A tyrosine near the C-terminus of the target, an archaeal YkgJ family cysteine cluster protein, sits where the starting minibinder's first helix and its tail both reach a hydrophobic patch. All the structures and outcomes below are predictions from a model, and none has been checked at the bench.

Target sequence: MQLSERDMKRIESLGYDRNDFSIEVDGIRVLRNVDGRCFFLKGGRCTIYENRPLGCRLYPVVYDVERKRAAVHDFCPSAEEVPVSKIKRVERTLIKHIKDIYGFIP

Starting binder: SMFGLYFFLLLRFMHKARNAKSSKEKREYVRRAIRALERMKREFPRARRDAQRLINALERALDGTKARLDRIRRRIVRMYSKQMGSGKVQF

Predicted structure:
């Protein structure tokens, strides 16, 4: 899970140290995993659910790099239940998020 | 996944190389793209051949045109889709 500066500030405002929950790779902040699971996942629950990174909030809507569009993730069991209108509403937010992280749209 | 992170860093460097204002800047970003591919090759054996072919193509394209860099970018996207089974990515 990649983190925007807004994600970093939001999580830090909860009292977390950025080096505890994230690592930096070539200027990109990435959410840390513990034993192959999200740092914030405890007992199958996200301990920061109301303040989760934007990428987690937008799931199952993800970015299709080949089509350059928002789409529903292939492995989501409820994929058929996500209306097209919701995908379109989320797309602008998702694109802005990617641009905030990387400075361009892939 | 780390493959996805290296992939997006690779696309970022390709974008910067394509839009570079000088040959020196272009070569710098192409070299950074090559380093990202070297990491992908080392850490992901199933992508080794594709990553090496892309490294070779970029080594020949240090002064490549926008069109040549765009063709290589499309090959990078195909490598990602092949490795991951999908071009759909969670950020």
């Amino acid at each position: 899970m990649q983190l925007s500066e807004r994600d970093m500030k939001r999580i830090e405002s909860l009292g977390y140290d950025r080096n505890d929950f994230s690592i930096e790779v070539d200027g990109i902040r990435v959410l840390r995993n513990v034993d192959g699971r999200c740092f914030f996942l405890k007992g199958g629950r996200c301990t920061i659910y109301e303040n989760r990174p934007l990428g987690c909030r937008l799931y199952p809507v993800v970015y299709d790099v080949e089509r350059k569009r928002a789409a529903v993730h292939d492995f989501c069991p409820s994929a058929e239940e996500v209306p097209v209108s919701k995908i379109k509403r989320v797309e602008r937010t998702l694109i802005k998020h990617i641009k905030d992280i990387y400075g361009f749209i892939p | 996944s780390m493959f996805g992170l290296y992939f997006f860093l690779l696309l970022r460097f390709m974008h910067k190389a394509r839009n570079a204002k000088s040959s020196k800047e272009k070569r710098e970003y192409v070299r950074r793209a090559i380093r990202a591919l070297e990491r992908m090759k080392r850490e992901f054996p199933r992508a080794r051949r594709d990553a090496q072919r892309l490294i070779n193509a970029l080594e020949r394209a240090l002064d490549g045109t926008k069109a040549r860099l765009d063709r290589i970018r499309r090959r990078i996207v195909r490598m990602y889709s092949k490795q991951m089974g999908s071009g759909k990515v969670q950020f």

That tyrosine is Y102. The binder's first helix covers it along with target V25, I28, V30 and F104, while the tail makes backbone hydrogen bonds to target Y63 and V65, near the acidic D64, E66 and D74. Each variant is built on and compared with the best design so far, which I'll call the working design.

L9F enlarges a first-helix leucine that rests against target D26 and I28. The substitution is computed to be neutral, so leucine stays. The ring also reaches target V25, but other contacts shift, and the salt bridge from binder R39 to target D26 disappears. The gains and losses may cancel.

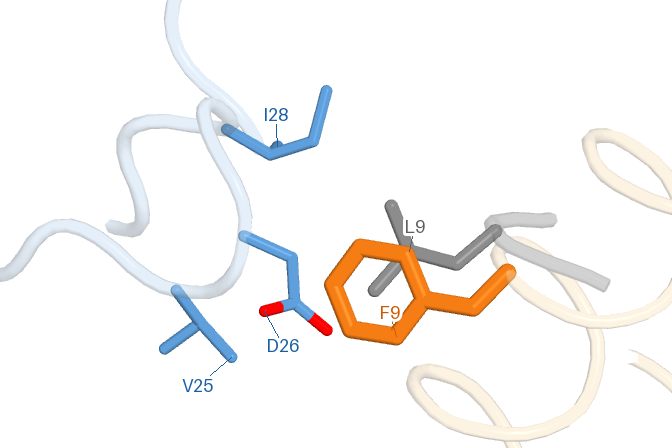
L9F beside target V25, D26 and I28, with the old side chain in gray, the new one in orange and target residues in blue. Throughout, dashed lines are the polar contacts of just the one model drawn; a bond that most other predictions lack is treated as absent in the text.

K88M replaces a tail lysine that lies along target D64 and A71, hydrogen bonds to the V72 backbone and forms a salt bridge with D74. The computed result is essentially unchanged, and lysine is retained. Methionine gives up the polar bonds but adds contact with target V62 and H73, which plausibly compensates.

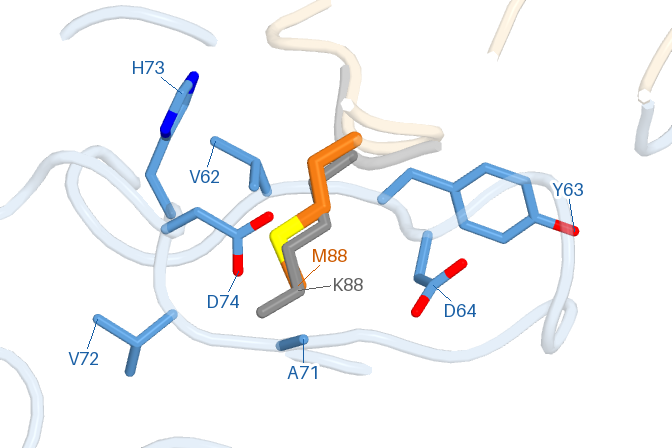
K88M with target V62, D64, A71, H73 and D74.

The next variant combines L11E, R39Q, R73L and S86N. Binder L11 grazes target V65, F104 and P106, binder R39 pairs with target D26, binder R73 sits near the like-charged target K68, and binder S86 hydrogen bonds to target D74. Together they are computed to be unfavorable and are dropped. N86 keeps its hydrogen bond, while Q39 and L73 make no lasting contact. Losing the salt bridge or placing glutamate by a hydrophobic patch could outweigh any relief of repulsion, but the effects can't be separated.

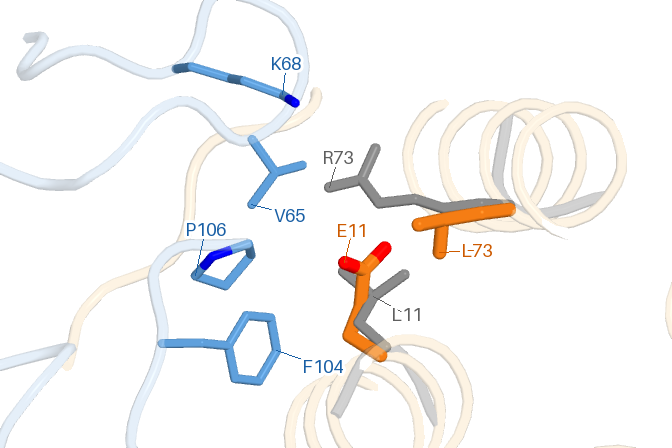
L11E and R73L with target V65, K68, F104 and P106.

F91V shrinks the binder's terminal residue, whose ring lies against target Y63, I98 and Y102. This is computed to be strongly favorable, and it becomes the working design. Valine still touches target I98, reaches Q2 and makes a backbone hydrogen bond to H97. The first helix gains too: binder F8, L9 and L11 now meet target I98, Y102 and P106, respectively. The smaller side chain probably lets both tail and helix settle onto a patch that the ring was crowding.

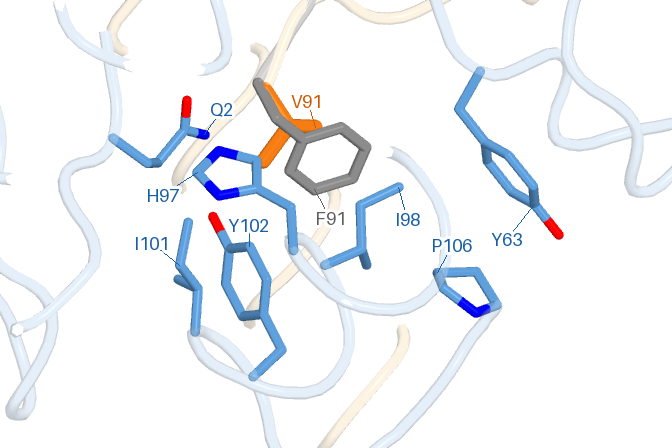
F91V among target Q2, Y63, H97, I98 and Y102.

G87T adds a side chain to a tail glycine that bonds to target V65, backbone to backbone. The variant is computed to be favorable and is carried forward. Threonine preserves that bond, hydrogen bonds to target D64 and leans on E66. Its branched side chain also prefers an extended backbone, which may help hold the tail in shape.

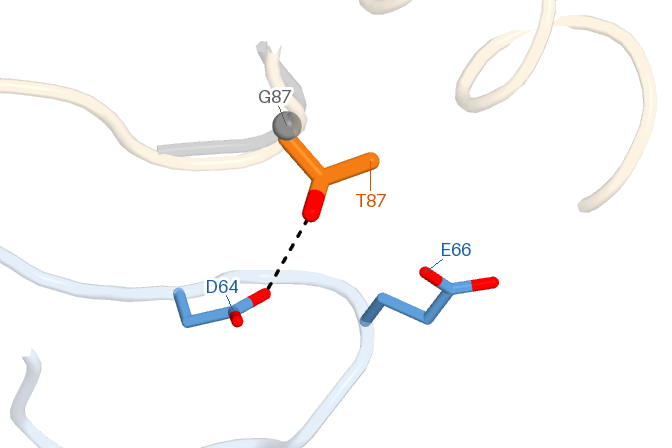
G87T next to target D64 and E66.

R12G removes a first-helix side chain that hydrogen bonds to the backbone of target Y102 and lies against F104. It is computed to be unfavorable, so arginine remains. Glycine only brushes F104, although binder L11 now contacts that ring. The likely costs are lost coverage of the aromatic patch and glycine's tendency to destabilize helices.

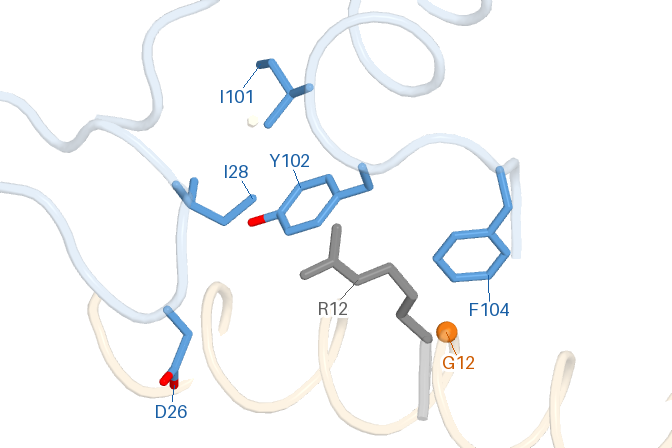
R12G with target D26, I101, Y102 and F104.

K88R alters the tail lysine, which now touches target V62 as well as D64, A71, V72 and D74. No appreciable change is computed, and the working design keeps lysine. Arginine forms salt bridges with both D64 and D74 but also approaches target R67, so repulsion may offset the added attraction.

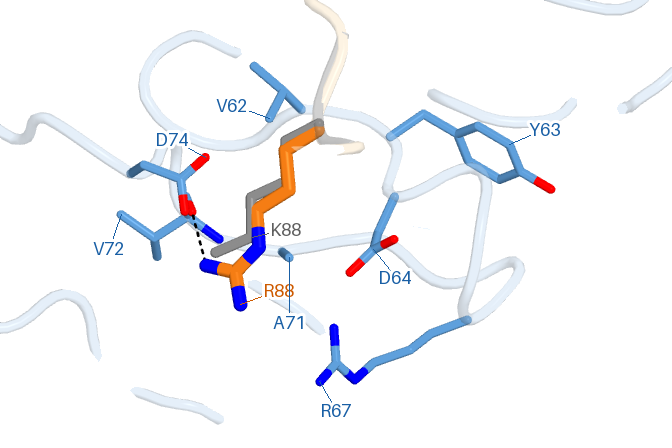
K88R near target D64, R67, V72 and D74.

L5V, R12M, A36T and S81K come as a set. Binder L5 touches target V25, I28, V30 and Y102, and binder R12 engages target Y102 and F104. A36 in the binder's second helix and S81 in its fourth have no stable contact at this stage. The combination is computed to be favorable, and all four enter the working design.

V5 now meets target Q2 and V30, M12 covers target Y102 and F104, T36 skims target D26, and K81 forms a salt bridge with target E66. Binder F13 also reaches target D26, and binder T87 gains contact with target V65 and the E66 backbone. The new charge pair is a tempting explanation, but no substitution can be credited alone.

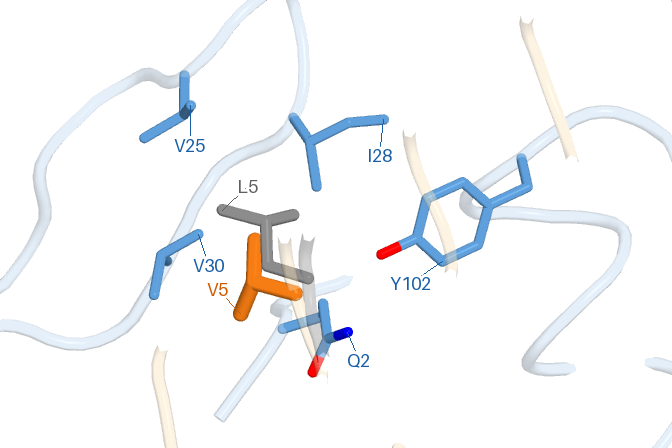
L5V with target Q2, V25, I28, V30 and Y102.

H15L swaps out a first-helix histidine resting on target F104. The computed effect is negligible, and histidine stays. Leucine touches the same ring, and binder L9 and L11 add contacts with target Y102 and F104. Either side chain seems adequate at this edge of the patch.

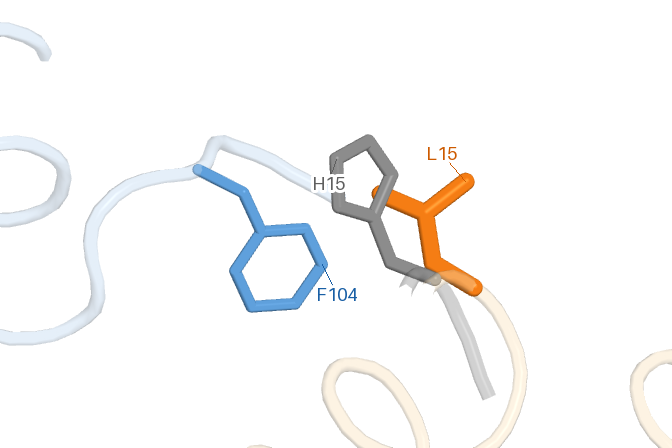
H15L beside target F104.

Q90N shortens a tail glutamine that contacts target M1, Y59 and V62 and hydrogen bonds to the G55 backbone. It is computed to be neutral and isn't adopted. Asparagine retains only the V62 contact, so the contacts don't explain why it fares as well.

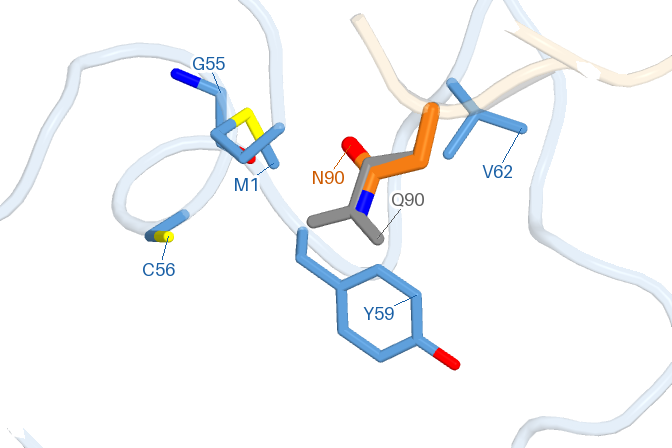
Q90N with target M1, G55, Y59 and V62.

V91N puts an amide in place of the terminal valine, which touches target Q2 and I98 and bonds through its backbone to H97. The substitution is computed to be unfavorable, leaving valine in place. Asparagine keeps only Q2, and neighboring binder Q90 loses its hydrogen bond to target G55. Taken with the phenylalanine comparison, this suggests that position 91 needs to be both compact and hydrophobic.

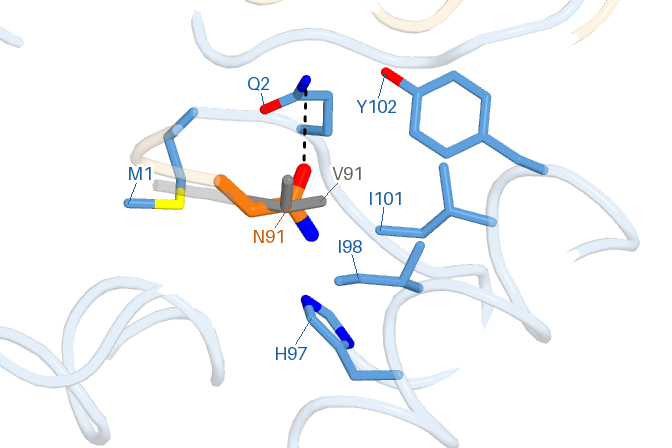
V91N near target Q2, H97 and I98.

Q90F brings an aromatic ring to where glutamine meets target M1, G55, Y59 and V62. The variant is computed to be on a par with the working design, which keeps glutamine. Phenylalanine touches those residues plus target C56, but it can't make the side-chain hydrogen bond, and binder V91 loses its bond to target H97. Extra surface contact may just balance those losses.

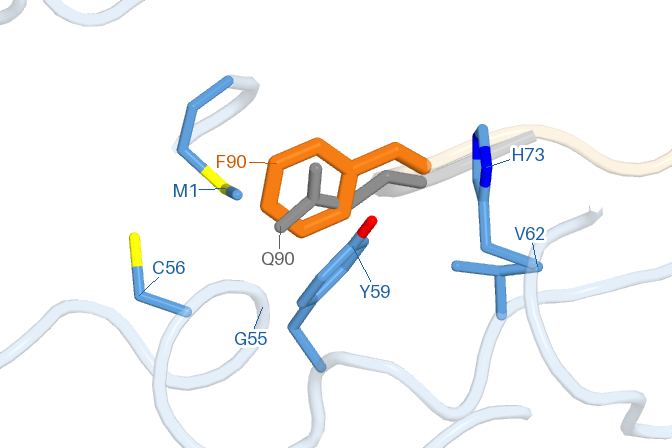
Q90F among target M1, G55, C56, Y59 and V62.

L11M changes a first-helix leucine that now sits against target V65 and P106. This is computed to make little difference, so leucine is kept. Methionine holds only P106, suggesting that the V65 contact from this position matters little.

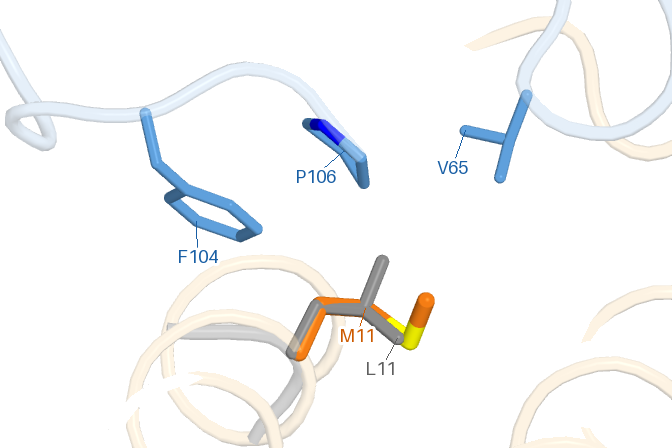
L11M with target V65, F104 and P106.

Q90M offers a flexible, nonpolar replacement for the glutamine bonded to target G55 and lying by M1, Y59 and V62. The computed outcome is level, and glutamine remains. Methionine trades the G55 bond for contact with target C56, so that bond appears dispensable.

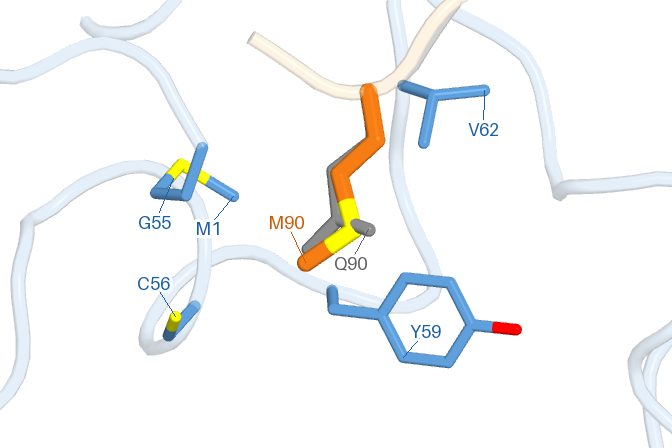
Q90M beside target M1, G55, C56, Y59 and V62.

M12R restores arginine where methionine covers target Y102 and F104. It is computed to be neutral, and methionine carries on. Arginine covers both rings and hydrogen bonds to the backbone of target D26. Given the glycine result, reach seems to matter more here than charge, and the earlier four-substitution gain probably owes little to R12M.

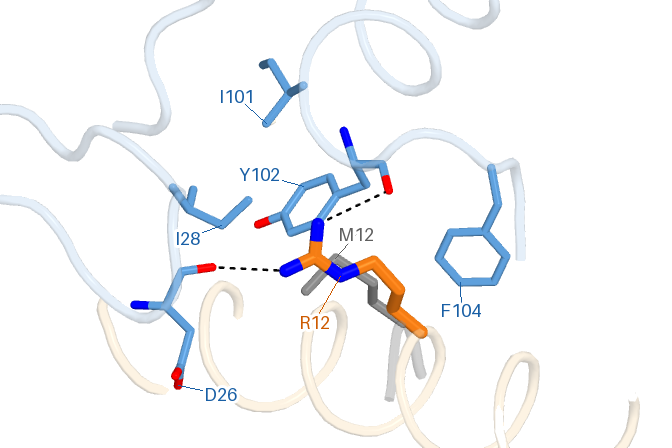
M12R with target D26, Y102 and F104.

T87K replaces the tail threonine, which hydrogen bonds to target D64 and the backbones of V65 and E66. The change is computed to be unfavorable and is set aside. Lysine keeps the V65 backbone bond and forms a salt bridge with D64, but loses the E66 backbone bond and the close fit against V65. A short, branched hydroxyl side chain apparently suits this spot better than a long, flexible cation.

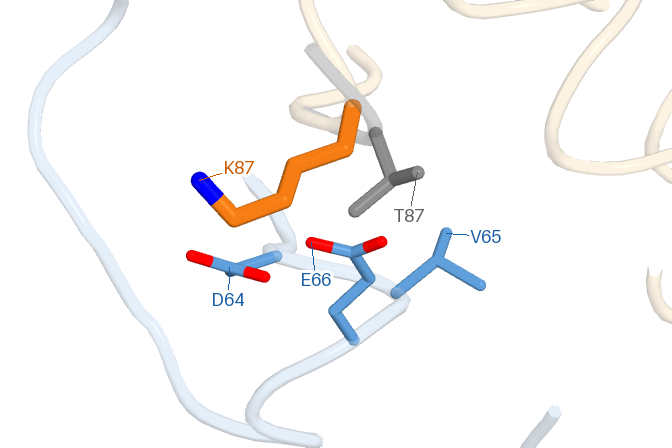
T87K next to target D64, V65 and E66.

F8M takes away a first-helix ring that contacts target V65, I98, Y102 and P106. The variant is computed to perform about the same, and phenylalanine is retained. Methionine reaches only Y102 and P106, while binder L11 picks up target F104. The contacts don't fully account for this tolerance.

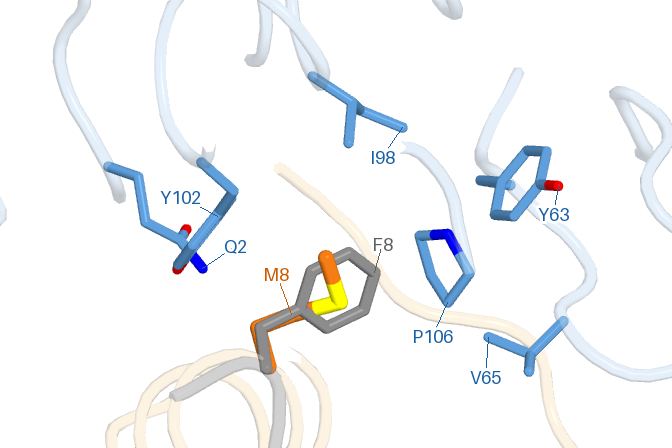
F8M among target V65, I98, Y102 and P106.

M12K, S86N, K88R and Q90H are made together. Beforehand, M12 covers target Y102 and F104, S86 bonds to target D74, K88 bonds to target V72 and D74, and Q90 bonds to target G55. The set is computed to be neutral and isn't carried forward. K12 covers the same rings and bonds to the Y102 backbone, N86 and H90 preserve their predecessors' hydrogen bonds, and R88 shifts its salt bridge to target D64. Each seems to do much the same job as before, though opposing effects could be hidden.

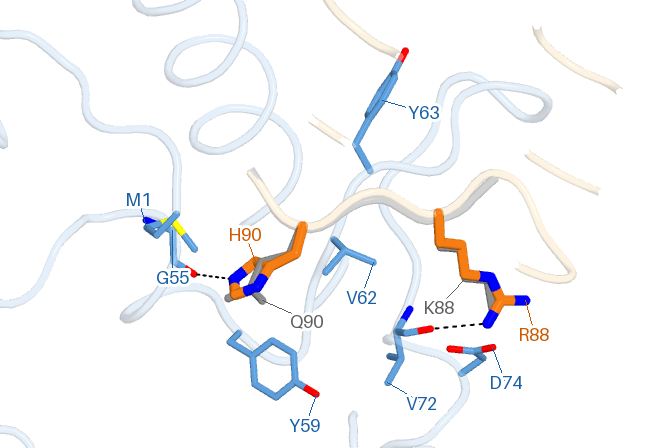
K88R and Q90H with target G55, Y59, V62, V72 and D74.

The best design overall carries L5V, R12M, A36T, S81K, G87T and F91V. It is computed to be far more favorable than the start, with a confidently predicted interface.

Final binder: SMFGVYFFLLLMFMHKARNAKSSKEKREYVRRAIRTLERMKREFPRARRDAQRLINALERALDGTKARLDRIRRRIVRMYKKQMGSTKVQV

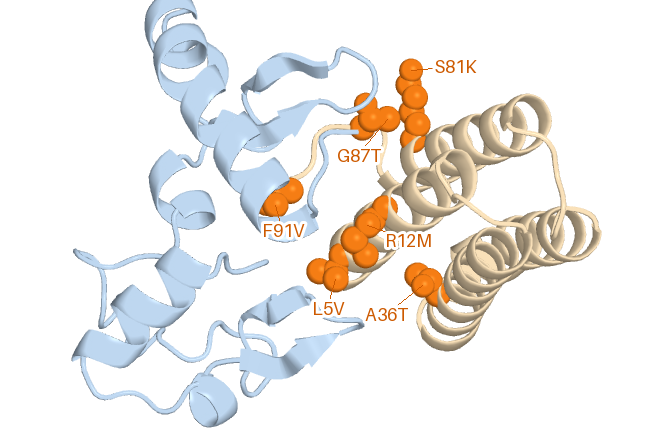
The whole final complex, with the target in pale blue, the binder in pale orange and the side chains that differ from the start as orange spheres.

For this target, the predictions favor an extended tail whose backbone pairs with target Y63 and V65. The clearest preferences are a compact hydrophobic residue at binder position 91, against target I98, and threonine at binder position 87, beside target D64 and E66. They also favor a largely hydrophobic first-helix face, with a long side chain at position 12 to cover target Y102 and F104. Positive residues at binder positions 39 and 81 complement target D26 and E66, though neither is varied alone.

Binder positions 8, 9, 11, 15, 88 and 90 tolerate the single substitutions tried, and extra contacts there bring no predicted gain. The choices to avoid are a bulky ring or a polar amide at 91, glycine or lysine at 87, and glycine at 12.